# Tuning a minibinder against a Sel1 repeat protein

The target is a bacterial Sel1 repeat family protein.

Target sequence: MTDLHIKALDLAREGKWHEAHHLVERQSDQTSCLIHGYLHRVEGDISNAKYWYRRAGEGMPDNTLAEELRCLYKVAKSAKKRQRQ

Starting minibinder sequence: SPYEGLSEAEAEAVAQSLEERVEAYRRAIASGLLSGAEARAAREREYHARFNLRELARRLPPEYSEVRERIVRLLIAF

Folding the sequences together gives this model.
Amino acid sequence: MTDLHIKALDLAREGKWHEAHHLVERQSDQTSCLIHGYLHRVEGDISNAKYWYRRAGEGMPDNTLAEELRCLYKVAKSAKKRQRQ
Amino acid sequence: SPYEGLSEAEAEAVAQSLEERVEAYRRAIASGLLSGAEARAAREREYHARFNLRELARRLPPEYSEVRERIVRLLIAF
Repeated sequence: MTDLHIKALDLAREGKWHEAHHLVERQSDQTSCLIHGYLHRVEGDISNAKYWYRRAGEGMPDNTLAEELRCLYKVAKSAKKRQRQ
Repeated sequence: SPYEGLSEAEAEAVAQSLEERVEAYRRAIASGLLSGAEARAAREREYHARFNLRELARRLPPEYSEVRERIVRLLIAF
């Protein structure tokens, strides 16, 4: 299935940090890197979070975790819809 | 603050994620497999994860008393 990002976000929303991290930790696509950075924001590892947001080509946002999670679901759904390069 | 605007369920999930991170750092330190520098870094990260649990608890609306009490119990148990 092509919804690995949605699965990772669902796990993060449920507080299953390590399961979510496991799904994205070896992935290099933009959306996976954003989710990876988000997970480090949740735990408060800001320097690591900034690294992964930068890998995704973005700055770490200045929003709440709730706002970012909503944004990441939108990004993941848009990425799935675009279907590849 | 990243902890503002959380529903009670979201706050519970964030607290659970922080707990998982504290436990992971404690387990890594206890493994004996980390270098001195790695162990020092893991202790610093553990300290910050515990601090963030405390910050989460302080920023919760008053009505989320069960989540706050759970966080306090976790911090005492560590």

All structures and effects on binding described here come from computation, not from experiment.

## 1. R21A

Replacing R21, in the binder's first helix, with alanine is predicted to diminish binding sharply. The arginine lies against target W17 and E43, hydrogen bonds to target H18 and forms a salt bridge with E43. Alanine has neither the reach nor the charge for these jobs, which probably explains why the variant cannot be placed reliably on the target.

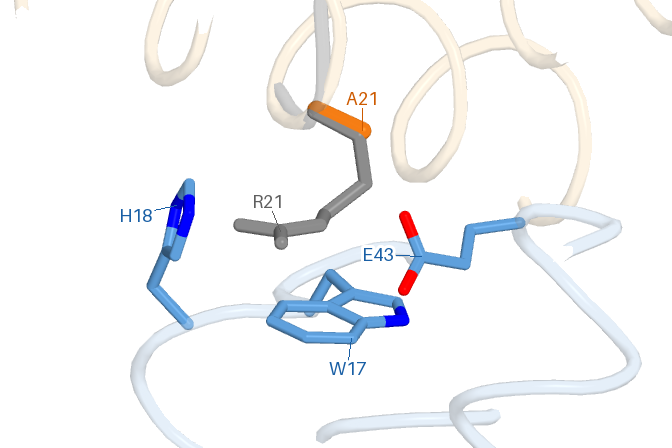
R21A overlaid on the earlier design's pose, with the old side chain in gray, the new one in orange and target W17, H18 and E43 in blue. Only one of the repeated predictions is pictured each time, with dashes for its possible hydrogen bonds; some don't hold up in repeat predictions, and the text doesn't count them.

## 2. E20T

Next door in the same helix, E20T brings a large drop in predicted binding. The glutamate rests on target K16 and hydrogen bonds to the backbone of target W17 and H18, as well as to the H18 side chain. With threonine, no dependable complex emerges. Its short, branched side chain likely cannot reach the same backbone groups.

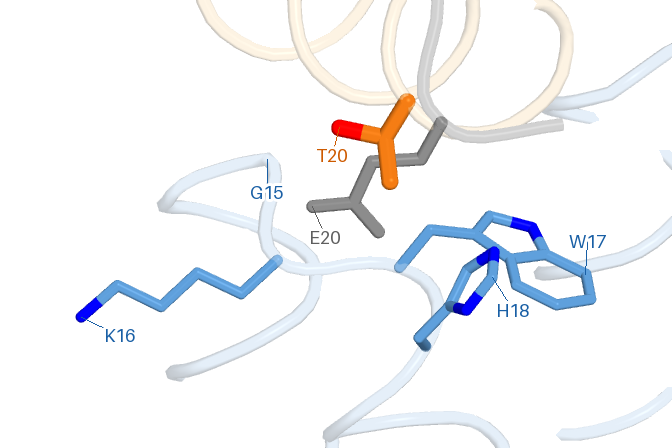
E20T beside target G15, K16, W17 and H18.

## 3. H48R

In the binder's second helix, H48R is predicted to boost binding. The histidine has no lasting contact with the target, whereas arginine lies against target D45 and forms a salt bridge with it. A longer side chain with a dependable positive charge seems well suited to this acidic loop. This variant becomes the running best.

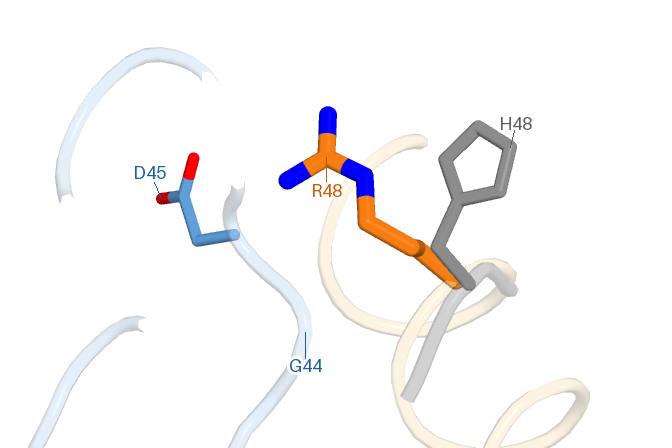
H48R with target G44 and D45.

## 4. S1E

Changing the binder's first residue from serine to glutamate is predicted to diminish binding greatly. Either side chain only grazes target T64, although elsewhere binder V14 loses its packing against target L65. The contacts at the changed position do not explain so large an effect.

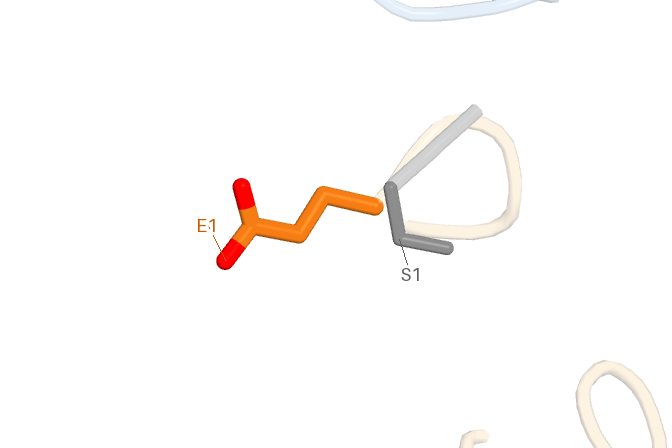
S1E, with no target residue near enough to be drawn.

## 5. S17T

S17T adds a methyl group in the first helix, and predicted binding falls steeply. Serine sits against target W17, while threonine also touches target V42 and E43. Meanwhile, binder Y3 loses the hydrogen bond to the V42 backbone that it makes in the running best, and binder V14 and E20 stop packing against target L65 and K16, respectively. The extra bulk may nudge the helix out of its fit.

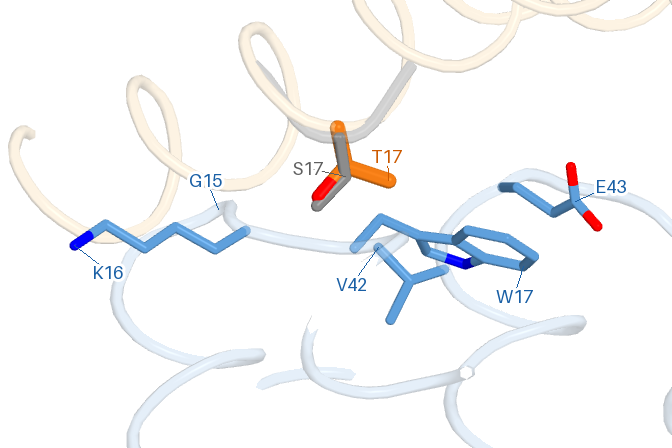
S17T among target G15, K16, W17, V42 and E43.

## 6. E20R

Reversing the charge at binder position 20 with E20R is predicted to diminish binding severely. Arginine finds a salt bridge with target E19 but gives up the glutamate's contacts with target K16, W17 and H18. Binder R48 also parts from target D45, and binder Y3 from the target V42 backbone. The new ion pair appears to be a poor trade for hydrogen bonds that help position the binder.

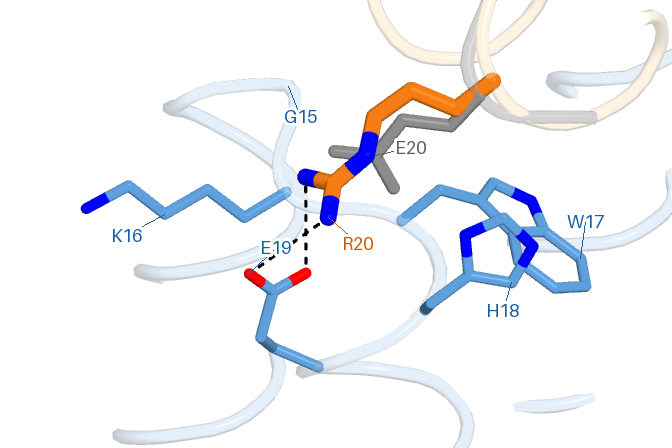
E20R near target G15, K16, W17, H18 and E19.

## 7. L18R

With L18R in the first helix, modelled binding is much weaker. Leucine packs against target E43, so a positive charge might look attractive here, yet the variant has no trustworthy bound arrangement. Binder R21 already pairs with that glutamate, and another arginine may crowd the site while removing useful nonpolar surface.

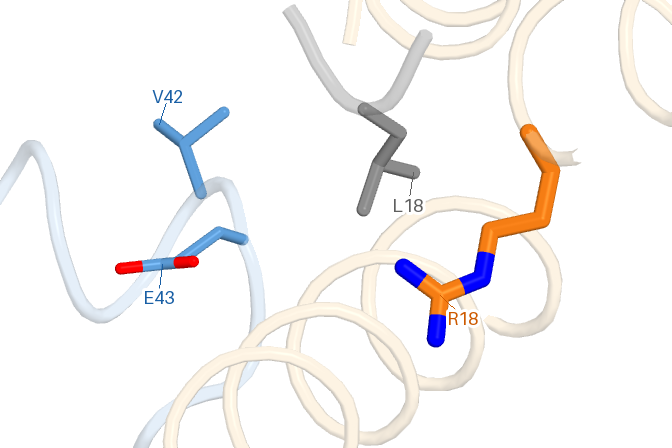
L18R overlaid on the earlier design's pose, with target V42 and E43.

## 8. G5V

G5V, in the binder's N-terminal loop, is predicted to diminish binding strongly. Glycine only brushes target A66, but with valine the binder's placement becomes uncertain. Since there is so little direct contact to lose, the loop may depend on glycine's small size or its unusual backbone freedom.

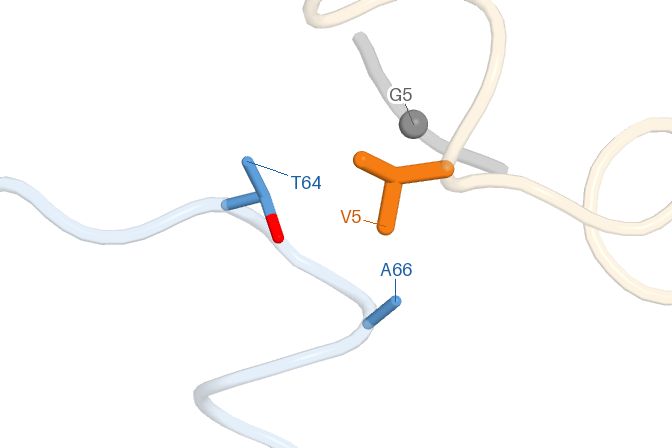
G5V superimposed on the earlier design's pose, near target T64 and A66.

## 9. P2G

In the same loop, P2G is predicted to diminish binding. Glycine preserves the hydrogen bond between the binder's backbone and that of target L65, but loses the proline ring's packing there. Binder L6, A13 and V14 also come away from target A66, E14 and L65, respectively. Proline's rigidity plausibly holds the loop in a shape that supports these contacts.

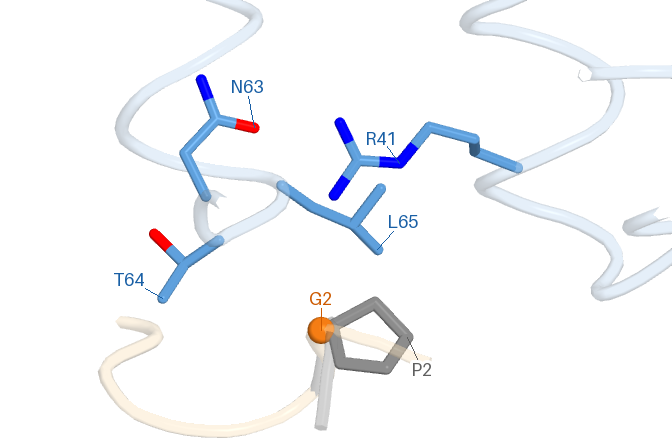
P2G with target R41, N63, T64 and L65.

## 10. Y3F

Y3F removes a hydroxyl from the N-terminal loop and is predicted to boost binding. The ring stays against target L65, though the hydrogen bond to the target V42 backbone disappears. Binder R21, Y25 and R45 gain packing with target H18, E43 and D45, respectively, while binder P2 and V14 lose theirs with L65, and binder R48 with D45.

The ring seems to matter more than the hydroxyl, whose removal may let the interface settle differently. The running best now carries H48R and Y3F.

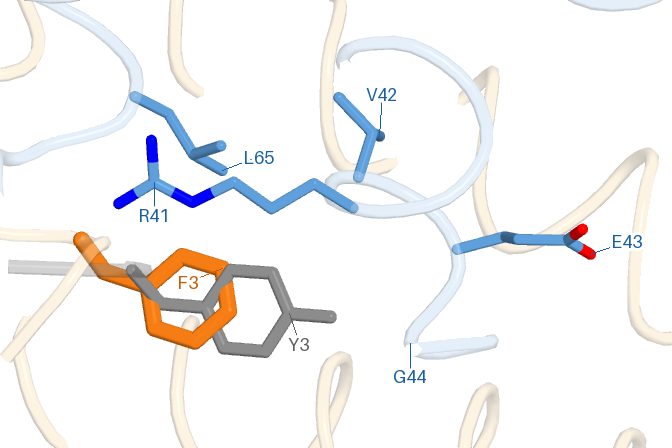
Y3F among target R41, V42, E43, G44 and L65.

## 11. P2K

Putting lysine in place of binder P2 causes a large loss of predicted binding. In the running best, the proline makes a backbone hydrogen bond with target L65, whereas the lysine variant has no well-defined position on the target. Like the glycine result, this suggests that the loop benefits from proline's constrained backbone.

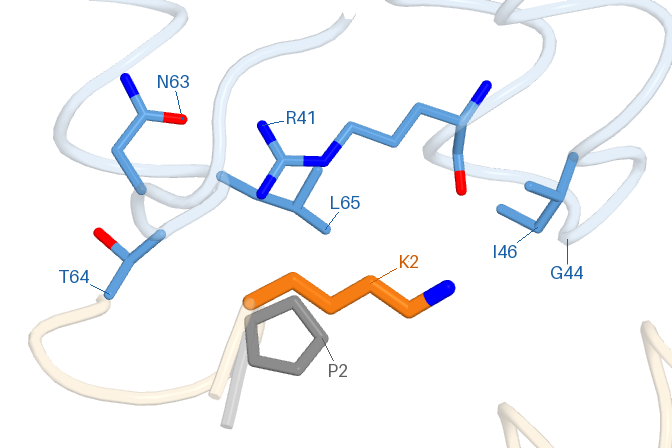
P2K overlaid on the earlier design's pose, with target R41, G44, I46, N63, T64 and L65.

## 12. S17T

Tried again with F3 in the binder, S17T is predicted to diminish binding, though less than before. Threonine once more touches target V42 and E43 in addition to W17. This time binder R21 loses its contacts with target H18, and binder N52 loses a hydrogen bond to the V42 backbone. In both settings, local gains come with losses elsewhere, suggesting that space is tight.

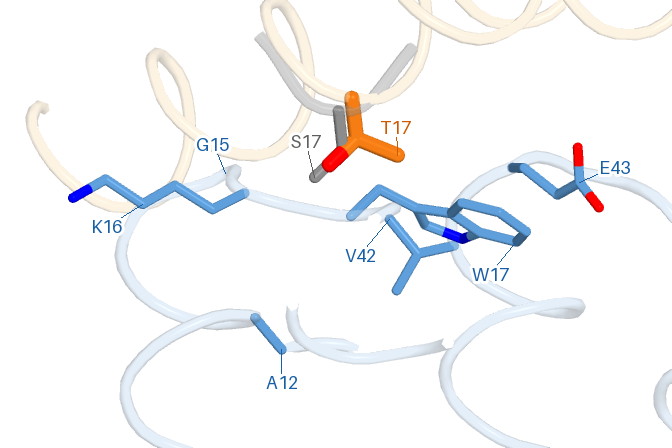
S17T surrounded by target A12, G15, K16, W17, V42 and E43.

## 13. E20Y

E20Y places an aromatic ring in the first helix and lowers predicted binding. Tyrosine lies against target W17 and H18 and hydrogen bonds to H18, but the glutamate's bonds to their backbone are gone. Binder V14 regains target L65, while binder R21 loses H18 and binder N52 loses the target V42 backbone. Ring packing apparently makes up for only part of what the carboxylate provides.

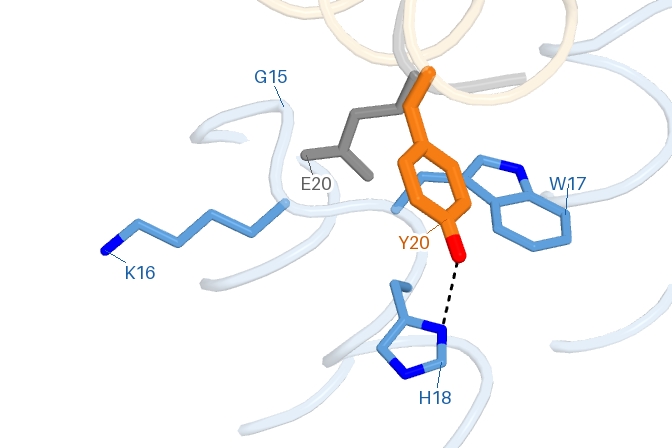
E20Y next to target G15, K16, W17 and H18.

## 14. G5W

Tryptophan in place of binder G5 is predicted to diminish binding drastically. The glycine has just a glancing contact with target A66, and the variant yields no convincing complex. Valine behaves the same way despite its different shape, which strengthens the inference that this part of the loop needs glycine.

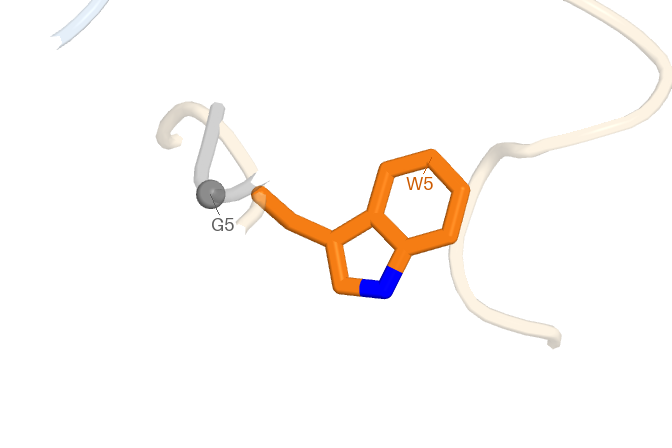
G5W superimposed on the earlier design's pose, with no target residue close enough to show.

## 15. L6Q

One step further along the loop, L6Q greatly weakens predicted binding. Leucine makes a nonpolar contact with target A66, and with glutamine the binder can no longer be positioned with confidence. A polar amide is probably a poor partner for the alanine's methyl group, even though glutamine and leucine are similar in size.

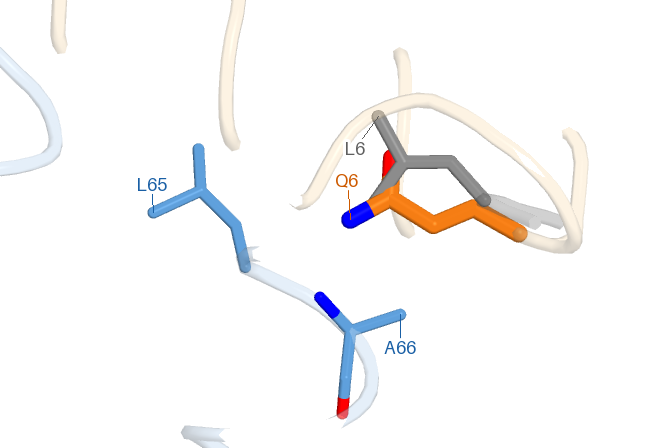
L6Q overlaid on the earlier design's pose, beside target L65 and A66.

## 16. R45V

R45V, in the second helix, is predicted to diminish binding. Valine still touches target D45 but cannot reproduce the arginine's salt bridge. Binder V14 gains packing with target L65, and binder A49 gains a backbone hydrogen bond with target E43. These additions seem insufficient to replace the charge pairing.

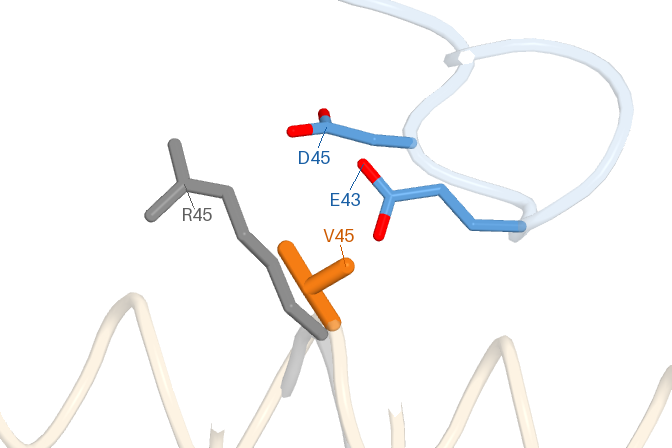
R45V with target E43 and D45.

## 17. E20T

Repeated on the running best, E20T is again predicted to diminish binding sharply. The glutamate here hydrogen bonds to the backbone of target W17 and H18, and threonine once more leaves the complex unresolved. H48R and Y3F do not appear to relieve the binder's dependence on this anchor.

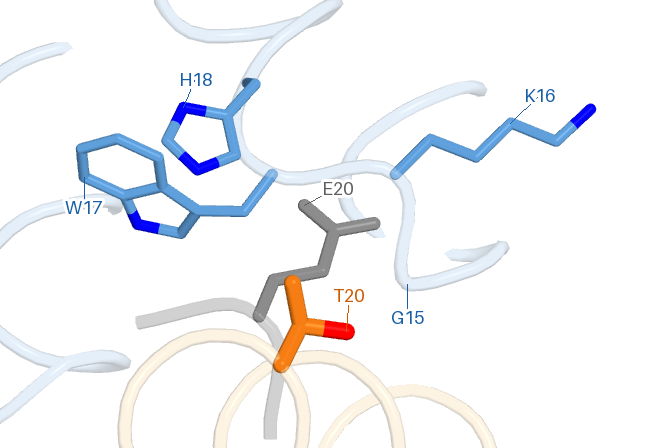
E20T alongside target G15, K16, W17 and H18.

## 18. E10V

Near the start of the first helix, E10V produces a steep fall in predicted binding. Glutamate only skims target A66, and valine has no persistent target contact. Binder P2 and V14 even gain packing with target L65, so the contacts do not account for the result. Valine's low preference for helices is one possible cause.

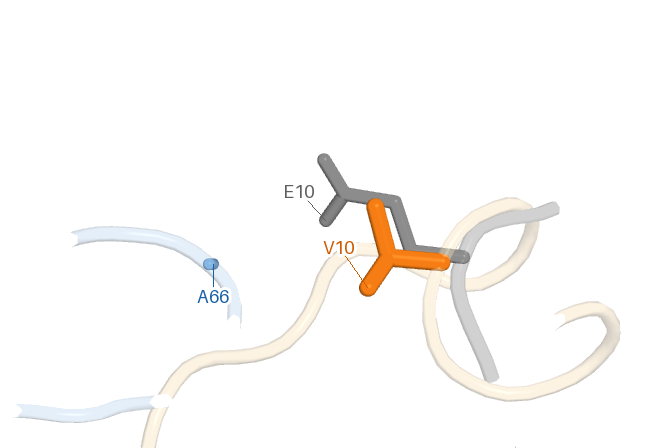
E10V near target A66.

## 19. Q16S

Shortening a first-helix side chain with Q16S is predicted to boost binding. Serine stays against target G15 but lacks the glutamine's hydrogen bond to that residue's backbone, and binder R21 loses its contacts with target H18. These losses do not explain the gain, although a small side chain may fit this target loop more easily. Q16S joins the running best.

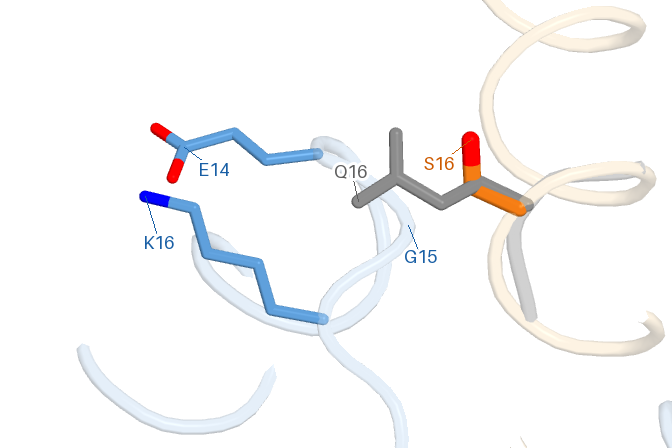
Q16S with target E14, G15 and K16.

## The resulting design

The overall best design combines Y3F, Q16S and H48R, and it is predicted to bind far better than the starting minibinder.

Final sequence: SPFEGLSEAEAEAVASSLEERVEAYRRAIASGLLSGAEARAAREREYRARFNLRELARRLPPEYSEVRERIVRLLIAF

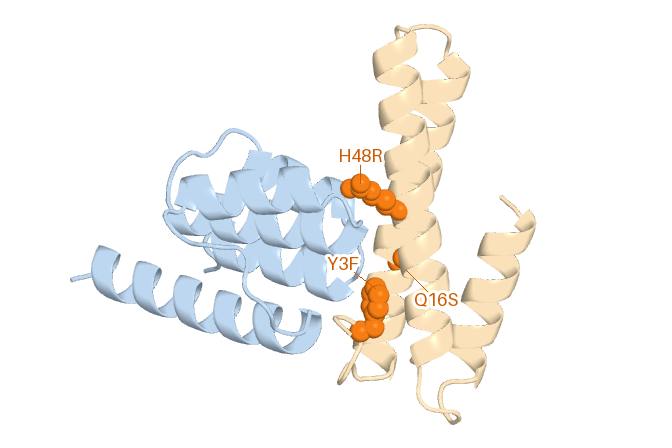
The whole final complex, with the target in pale blue, the binder in pale orange and the side chains that differ from the start as orange spheres.

## What this target wants from a binder

The predictions favor a first helix anchored by glutamate at position 20 and arginine at 21. Binder E20 hydrogen bonds to the backbone of target W17 and H18, while binder R21 lies against W17 and pairs with target E43. Binder L18 and Y25 also meet E43. Small side chains are favored close by, with serine preferred to glutamine at position 16 and to threonine at 17.

On the second helix, the predictions favor arginines facing the target's acidic loop. Binder R45 supplies the salt bridge to target D45. Binder R48 pairs with D45 when first introduced but rests against target G44 in the final model, so its benefit may not depend on one fixed ion pair.

In the binder's N-terminal loop, the favored pattern is proline at 2, phenylalanine at 3, glycine at 5 and leucine at 6, which presents a backbone hydrogen bond and nonpolar surface to target L65 and A66.

The predictions argue against replacing the charged anchors, adding bulk at binder positions 5 or 17, and making the leucines at 6 or 18 polar. Even positions with little contact, such as 1 and 10, can be sensitive, so a change is best judged by how the whole modelled complex responds.